Target, a bacterial cyclophilin TM1367-like domain-containing protein (possibly a single domain of it): MRKIIIKFEKYSFEAELNESEISKKIMEKLPVTSTVRRWGEEIYFDIPVDEEIKNPVKEVNKGDIGYWPEGKCFCIFFGPTPVSKGDKIIPASEVEIIGKIYGDLGILKEIKEGERVTIEKV

Starting minibinder, 91 residues: NKALQKRINKKLRAKFKKAKEALVEALKKGEESKQDIINAFDIIEKFAREHNREVSNAAKEIMKEIKELEKVTVSDFEERFSKIFDILESQ

Computed backbone of the complex, before any changes:
């Protein structure tokens, strides 16, 4: 298991990355500081990892962490995106699931566009 | 080569059409902010960055234009989105 802390300006969240090659590459680059972007109830931000995905998904669940290869972004899903339909959470494009974020995901709605985010090893 | 670019452009057009339709619906309901529209074009830019430089550059210019608008209407959004589709069709 690869435990990390995702730190925003006012809040921090525990998370875990899986055993994928992308997760390994991310761990090697920590700590990472980036800038929050919002896409409905998704937070995404640039990371210094450039990998192809091998296990693409078109739907995700609340609390999923994804890697979006075209944007080279770390993605946190916690509710509907603008392209979501019904009960399904749909990313803008296929992502690979690389982990899970834990805690009160409702707090993620308070994280603002342009806010600093830091990912660190535990 | 042009045949590969046309296949890439078809995939980009399909992805962008879905995002456009969702945002038009949200704008009509008053559910989207100007920043959400800017981020839609940020997403387009990121998709196009390594696959279609002309679309990437157009998305960057559109983001600058939208930042200068007080409010973004459905017409403002659709007009600018059509520039992206025009580029994809012309290549």
């Amino acid at each position: 298991m690869r435990k990390i802390i995702i730190k925003f300006e006012k809040y921090s969240f525990e998370a875990e990355l899986n055993e994928s090659e992308i997760s390994k590459k991310i761990m090697e680059k920590l700590p990472v500081t980036s800038t929050v972007r919002r896409w409905g109830e998704e937070i995404y931000f640039d990371i210094p990892v450039d990998e192809e995905i091998k296990n693409p998904v078109k739907e995700v669940n609340k609390g999923d962490i994804g890697y979006w290869p075209e944007g080279k972004c770390f993605c946190i899903f916690f509710g509907p995106t603008p392209v979501s339909k019904g009960d399904k959470i749909i990313p803008a494009s296929e992502v690979e699931i690389i982990g899970k974020i834990y805690g009160d995901l409702g707090i993620l709605k308070e994280i603002k566009e342009g806010e600093r985010v830091t990912i660190e090893k535990v | 080569n042009k045949a590969l670019q046309k296949r890439i452009n078809k995939k980009l057009r399909a992805k962008f059409k879905k995002a456009k339709e969702a945002l038009v619906e949200a704008l009509k309901k008053g559910e989207e902010s100007k920043q959400d529209i800017i981020n839609a074009f940020d997403i387009i830019e990121k998709f196009a960055r390594e696959h279609n430089r002309e679309v990437s550059n157009a998305a960057k210019e559109i983001m600058k234009e939208i930042k200068e608008l007080e409010k973004v209407t459905v017409s403002d959004f659709e007009e600018r989105f059509s520039k992206i589709f025009d580029i994809l069709e012309s290549q």

The site on the target comprised strands bearing aromatic residues (W39, Y44, W68) and charged ones (R37, D46, K72), together with helical E70 and G71 and loop residues including G40, P82, V83, A92, S93 and E113. Every structure and binding outcome described here was computed, not measured. Each mutant was made from the running best, initially the starting design, and compared with it. All mutations were in the binder.

I38W enlarged a helix 2 residue that only grazed target R37. The mutant was less likely to bind, by the model, and was set aside. No reliable complex was obtained, and the marginal contact of the isoleucine did not explain the decline.

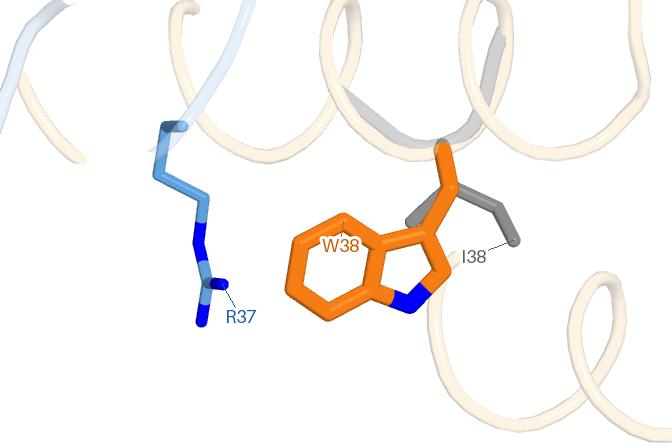
I38W beside target R37, with the old side chain in gray, the new one in orange and the target in blue. The close-ups each come from a single predicted structure, whose polar contacts are dashed; the description keeps to bonds found in a majority of the models.

N39R replaced a helix 2 asparagine that hydrogen-bonded to target R37, E113 and the backbone of R38. Predicted affinity was lower. The model could not place this mutant with confidence. Arginine was probably too long to reproduce the hydrogen bonds of a compact amide.

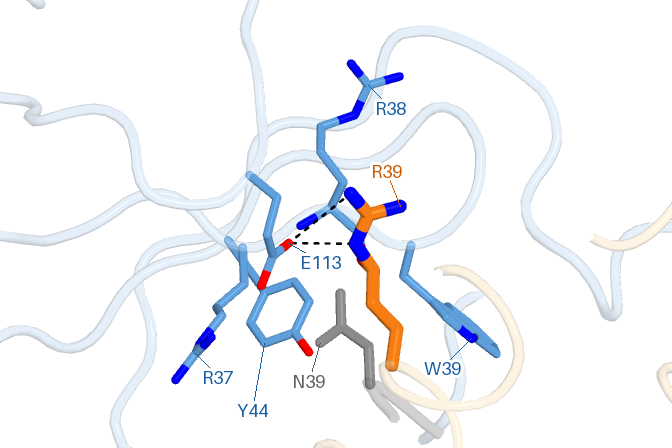
N39R with target R37, R38, W39, Y44 and E113.

K15L, in helix 1, removed a lysine that hydrogen-bonded to target S93. Predicted affinity was essentially unchanged, and lysine was retained. The leucine rested against target A92, so a nonpolar contact may have compensated for the polar one.

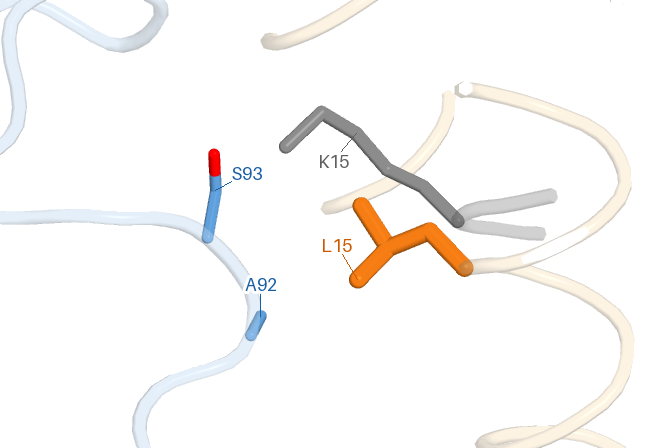
K15L with target A92 and S93.

K46R altered a helix 2 lysine that formed a salt bridge with target D46 and lay against W68, G71 and C73. The mutation was predicted to boost binding, and this mutant became the running best. Arginine kept the salt bridge and the packing on target W68 and G71, and added a hydrogen bond to the G71 backbone. Its guanidinium group can engage several acceptors at once, which plausibly outweighed the lost C73 contact and the nearby positive charge of target R37.

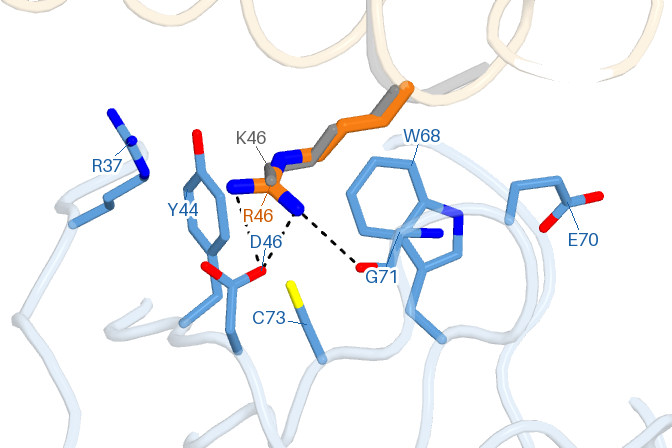
K46R with target R37, Y44, D46, W68, E70, G71 and C73.

R46H exchanged that arginine, which linked target D46 to the G71 backbone, for histidine. The mutant was far inferior by the score and had no well-defined binding mode. Shorter and mostly uncharged at neutral pH, histidine presumably could not maintain either link.

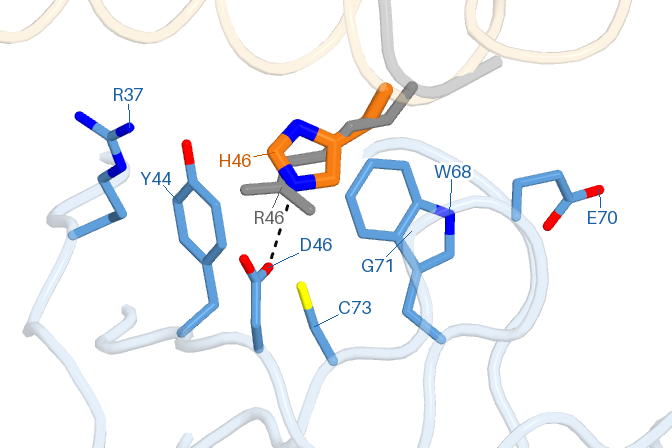
R46H amid target residues including D46, W68 and G71.

N39L changed the asparagine that, in the running best, hydrogen-bonded to target E113 and the R38 backbone. Predicted affinity was much lower, and the binder's placement was uncertain. Leucine resembles asparagine in size, but its side chain cannot form hydrogen bonds. Taken with N39R, this suggested a need for both polarity and short reach.

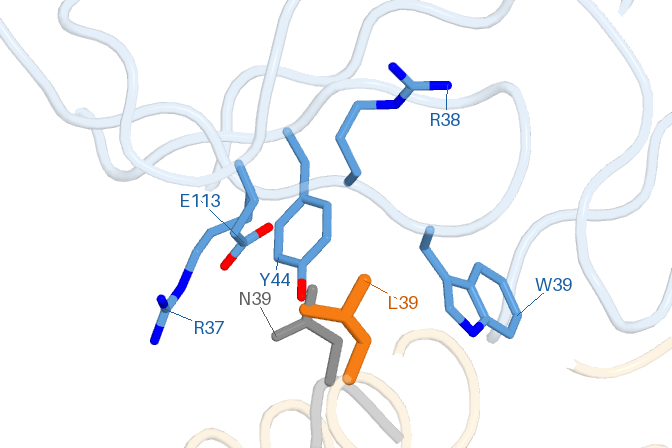
N39L with target R37, R38, W39, Y44 and E113.

E50W replaced a loop glutamate that paired with target K72 while lying near the like-charged target D50. The mutant was much less likely to bind, by the model, which gave no dependable complex. Losing the salt bridge and accommodating an indole apparently cost more than any relief of repulsion returned.

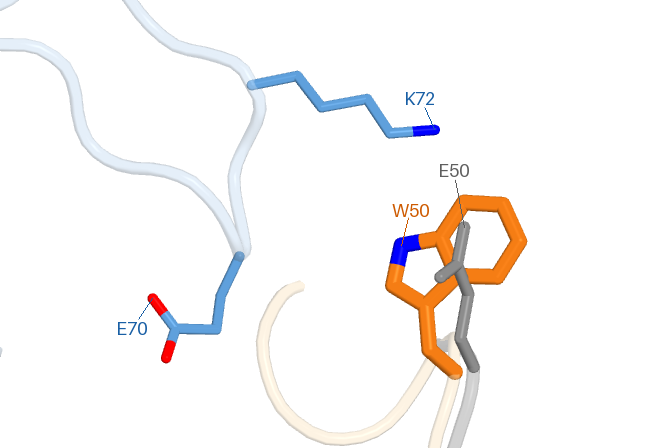
E50W, laid onto the earlier design's pose, with target E70 and K72.

R46Y put an aromatic ring in place of the arginine contacting target D46, W68 and G71. It was predicted to diminish binding greatly. No trustworthy arrangement of the chains emerged. Although tyrosine can pack against tryptophan, it probably could not make up for the missing charge opposite target D46.

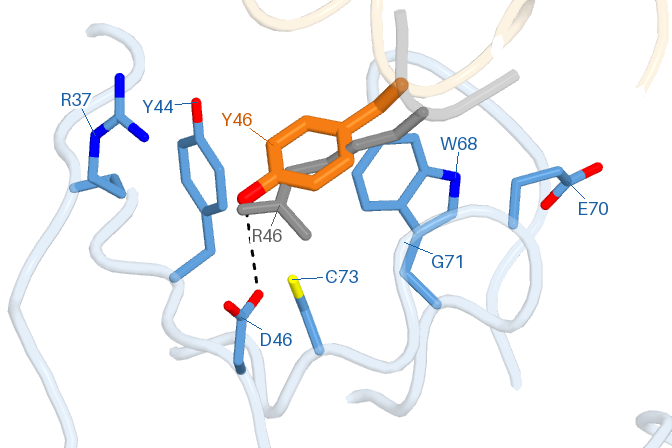
R46Y amid target residues including D46, W68 and G71.

R46N substituted a small amide for the same arginine, the salt-bridge partner of target D46. Predicted affinity was far lower, and the bound geometry was unresolved. Hydrogen-bonding capacity alone seemed insufficient, as all the variants at this position pointed to a long, positively charged side chain.

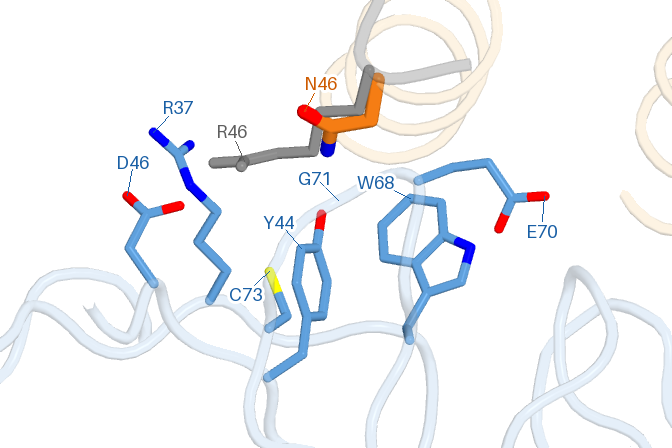
R46N, laid onto the earlier design's pose, with target residues including D46, W68 and G71.

E32I changed a loop glutamate that made only glancing contact with target P82. The mutant was far superior by the score and became the running best, now carrying E32I/K46R. Isoleucine packed against the proline. That nonpolar ring offers a carboxylate no partner, so covering it with a hydrophobic side chain was a likely source of the gain.

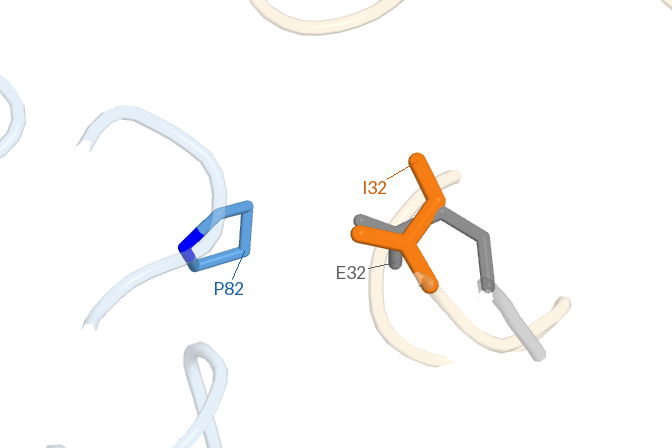
E32I beside target P82.

A40L enlarged a helix 2 alanine that sat against target W39. Predicted affinity was lower. Leucine still touched the tryptophan, but binder I32 no longer packed on target P82. The extra bulk may have shifted the binder enough to loosen that contact.

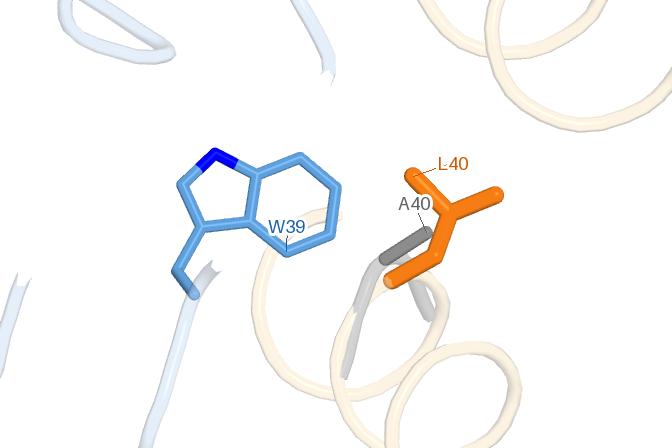
A40L beside target W39.

D42L removed a helix 2 aspartate that packed against target R37, formed a salt bridge with it and hydrogen-bonded to target Y44. The mutation was predicted to diminish binding sharply. The model did not settle on a credible complex, probably because leucine, though similar in shape, could supply neither polar interaction.

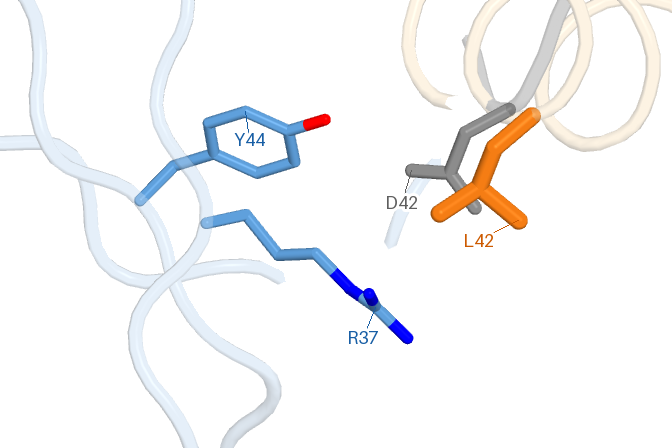
D42L with target R37 and Y44.

F47S trimmed away a helix 2 aromatic ring that lay against target W68, E70 and S93. The mutant was about as likely to bind, by the model, and was not adopted. Serine scarcely reached those residues, and the packing of binder I32 on target P82 was also lost. The contacts did not explain why these losses were tolerated.

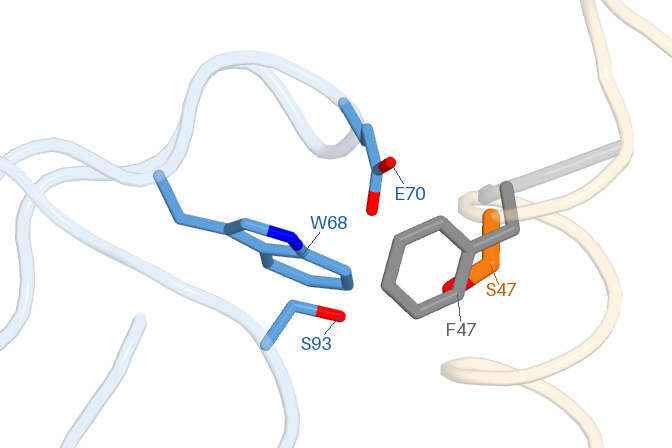
F47S with target W68, E70 and S93.

F47I offered the same patch of target W68, E70 and S93 a branched aliphatic residue instead of phenylalanine. It was comparable by the score, so phenylalanine stayed. Isoleucine only skimmed the patch, and binder E50 lost its salt bridge to target K72. The ring thus appeared dispensable, and the salt bridge alone might not account for the E50W result.

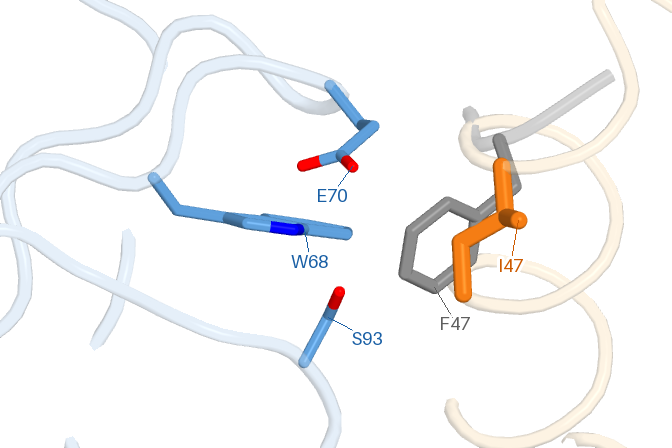
F47I with target W68, E70 and S93.

D42P introduced proline at the aspartate that engaged target R37 and Y44. Predicted affinity was much lower, with no reliable placement of the binder. As with D42L, loss of the carboxylate was the likely cause, and proline may also have distorted helix 2.

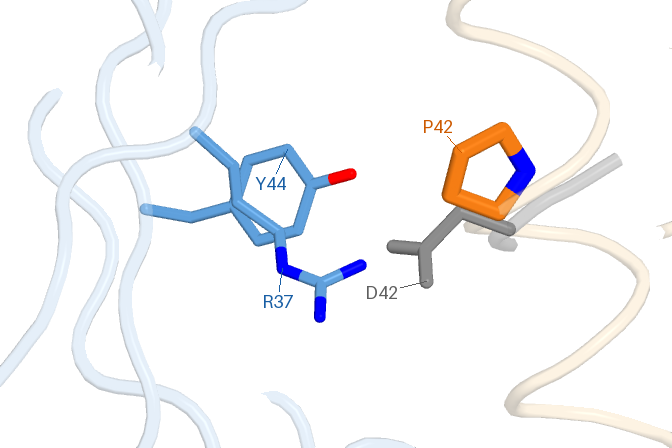
D42P with target R37 and Y44.

I43Y replaced a helix 2 isoleucine nestled against target W39, W68 and A92. The mutant was far inferior by the score. Tyrosine kept those contacts, added packing on target Y44 and hydrogen-bonded to target E42, while binder K15 lost its bond to target S93. That loss seemed an insufficient explanation, given K15L. The larger ring may instead have crowded the aromatic surface despite touching more of it.

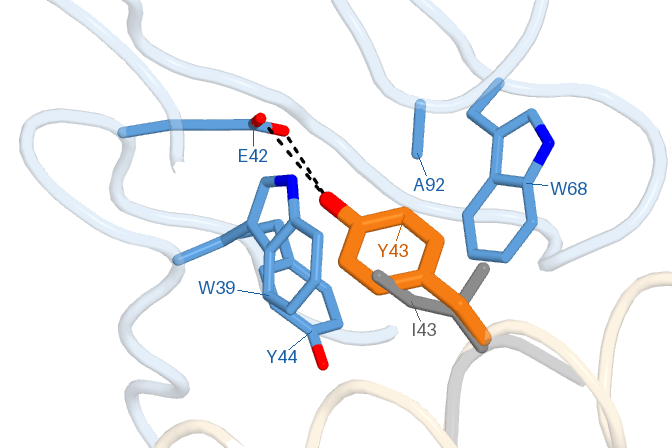
I43Y with target W39, E42, Y44, W68 and A92.

L23F altered a helix 1 leucine in contact with target W39 and P82. The mutant was less likely to bind, by the model. Phenylalanine met the same partners, so the contacts gave no clear reason, although a larger, flat ring may have fitted less well.

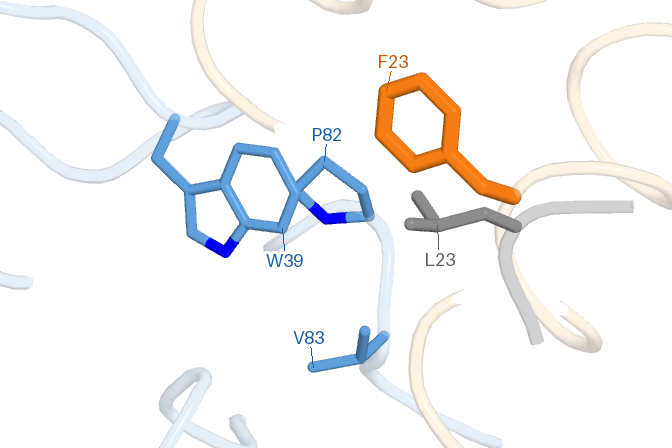
L23F with target W39, P82 and V83.

A40S added a hydroxyl to the alanine resting on target W39. It was predicted to boost binding greatly, and the mutant became the running best. Serine hydrogen-bonded to the tryptophan, and binder D36 gained a backbone hydrogen bond with the same residue, although binder L23 no longer packed on it. Together with A40L, this suggested a confined space that rewarded a small polar group but not added bulk.

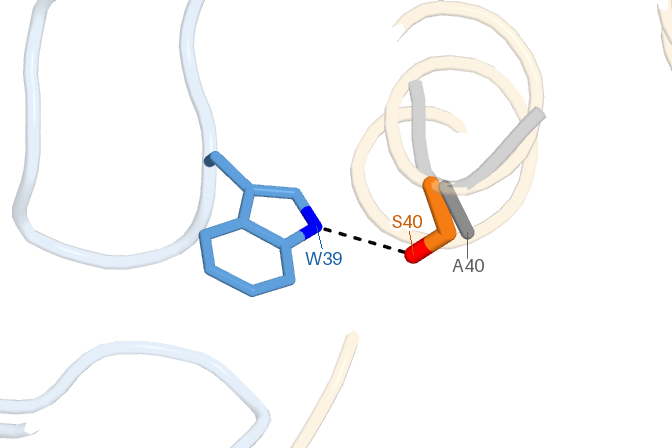
A40S beside target W39.

D36W replaced a helix 2 aspartate that, besides its backbone bond with target W39, hydrogen-bonded to the backbone of target G40 and touched P82. Predicted affinity was far lower, and aspartate was retained. The new tryptophan lay against target W39 and G40, but the hydrogen bonds and the P82 contact were gone. Bulky packing was apparently a poor substitute for close polar pairing.

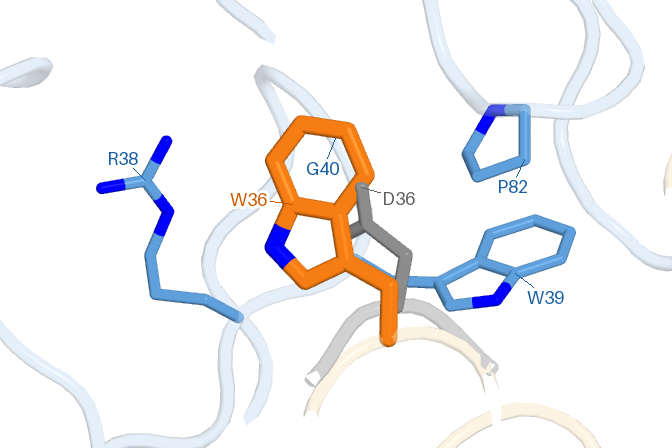
D36W with target R38, W39, G40 and P82.

The best design overall carried E32I/A40S/K46R. It was far superior to the starting design by the score, and its interface was predicted with confidence.

Final sequence: NKALQKRINKKLRAKFKKAKEALVEALKKGEISKQDIINSFDIIERFAREHNREVSNAAKEIMKEIKELEKVTVSDFEERFSKIFDILESQ

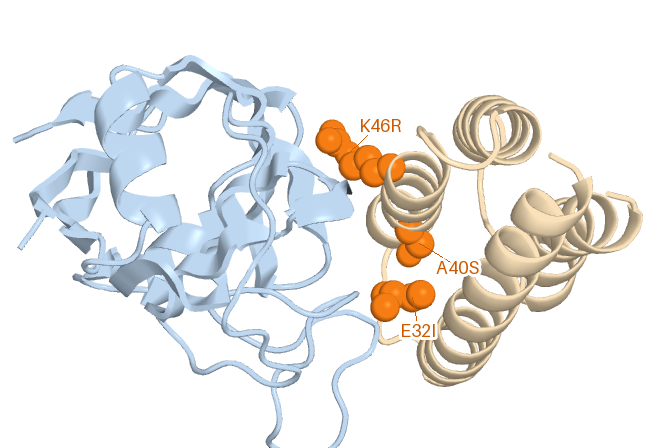
The whole final complex, with the target in pale blue, the binder in pale orange and the side chains that differ from the start as orange spheres.

The predictions favored a binder whose helix 2 set closely matched polar groups around the target's aromatic surface. They preferred arginine at binder position 46 for target D46 and the G71 backbone, aspartate at 42 for target R37 and Y44, and asparagine at 39 for target E113 and the R38 backbone. Near target W39 and G40, they favored serine at 40 and aspartate at 36, and near target K72, glutamate at 50. The favored nonpolar contacts were aliphatic: isoleucine at 43 against target W39, W68 and A92, isoleucine at 32 on target P82, and leucine at 23 beside target P82 and V83. Binder positions 15 and 47 tolerated the substitutions tried.

The predictions disfavored replacing the charged residues at 36, 42, 46 and 50 with the neutral ones tested, exchanging the amide at 39 for a long or nonpolar side chain, and introducing bulky residues at 23, 38, 40 or 43, even where these kept or extended contact with the target.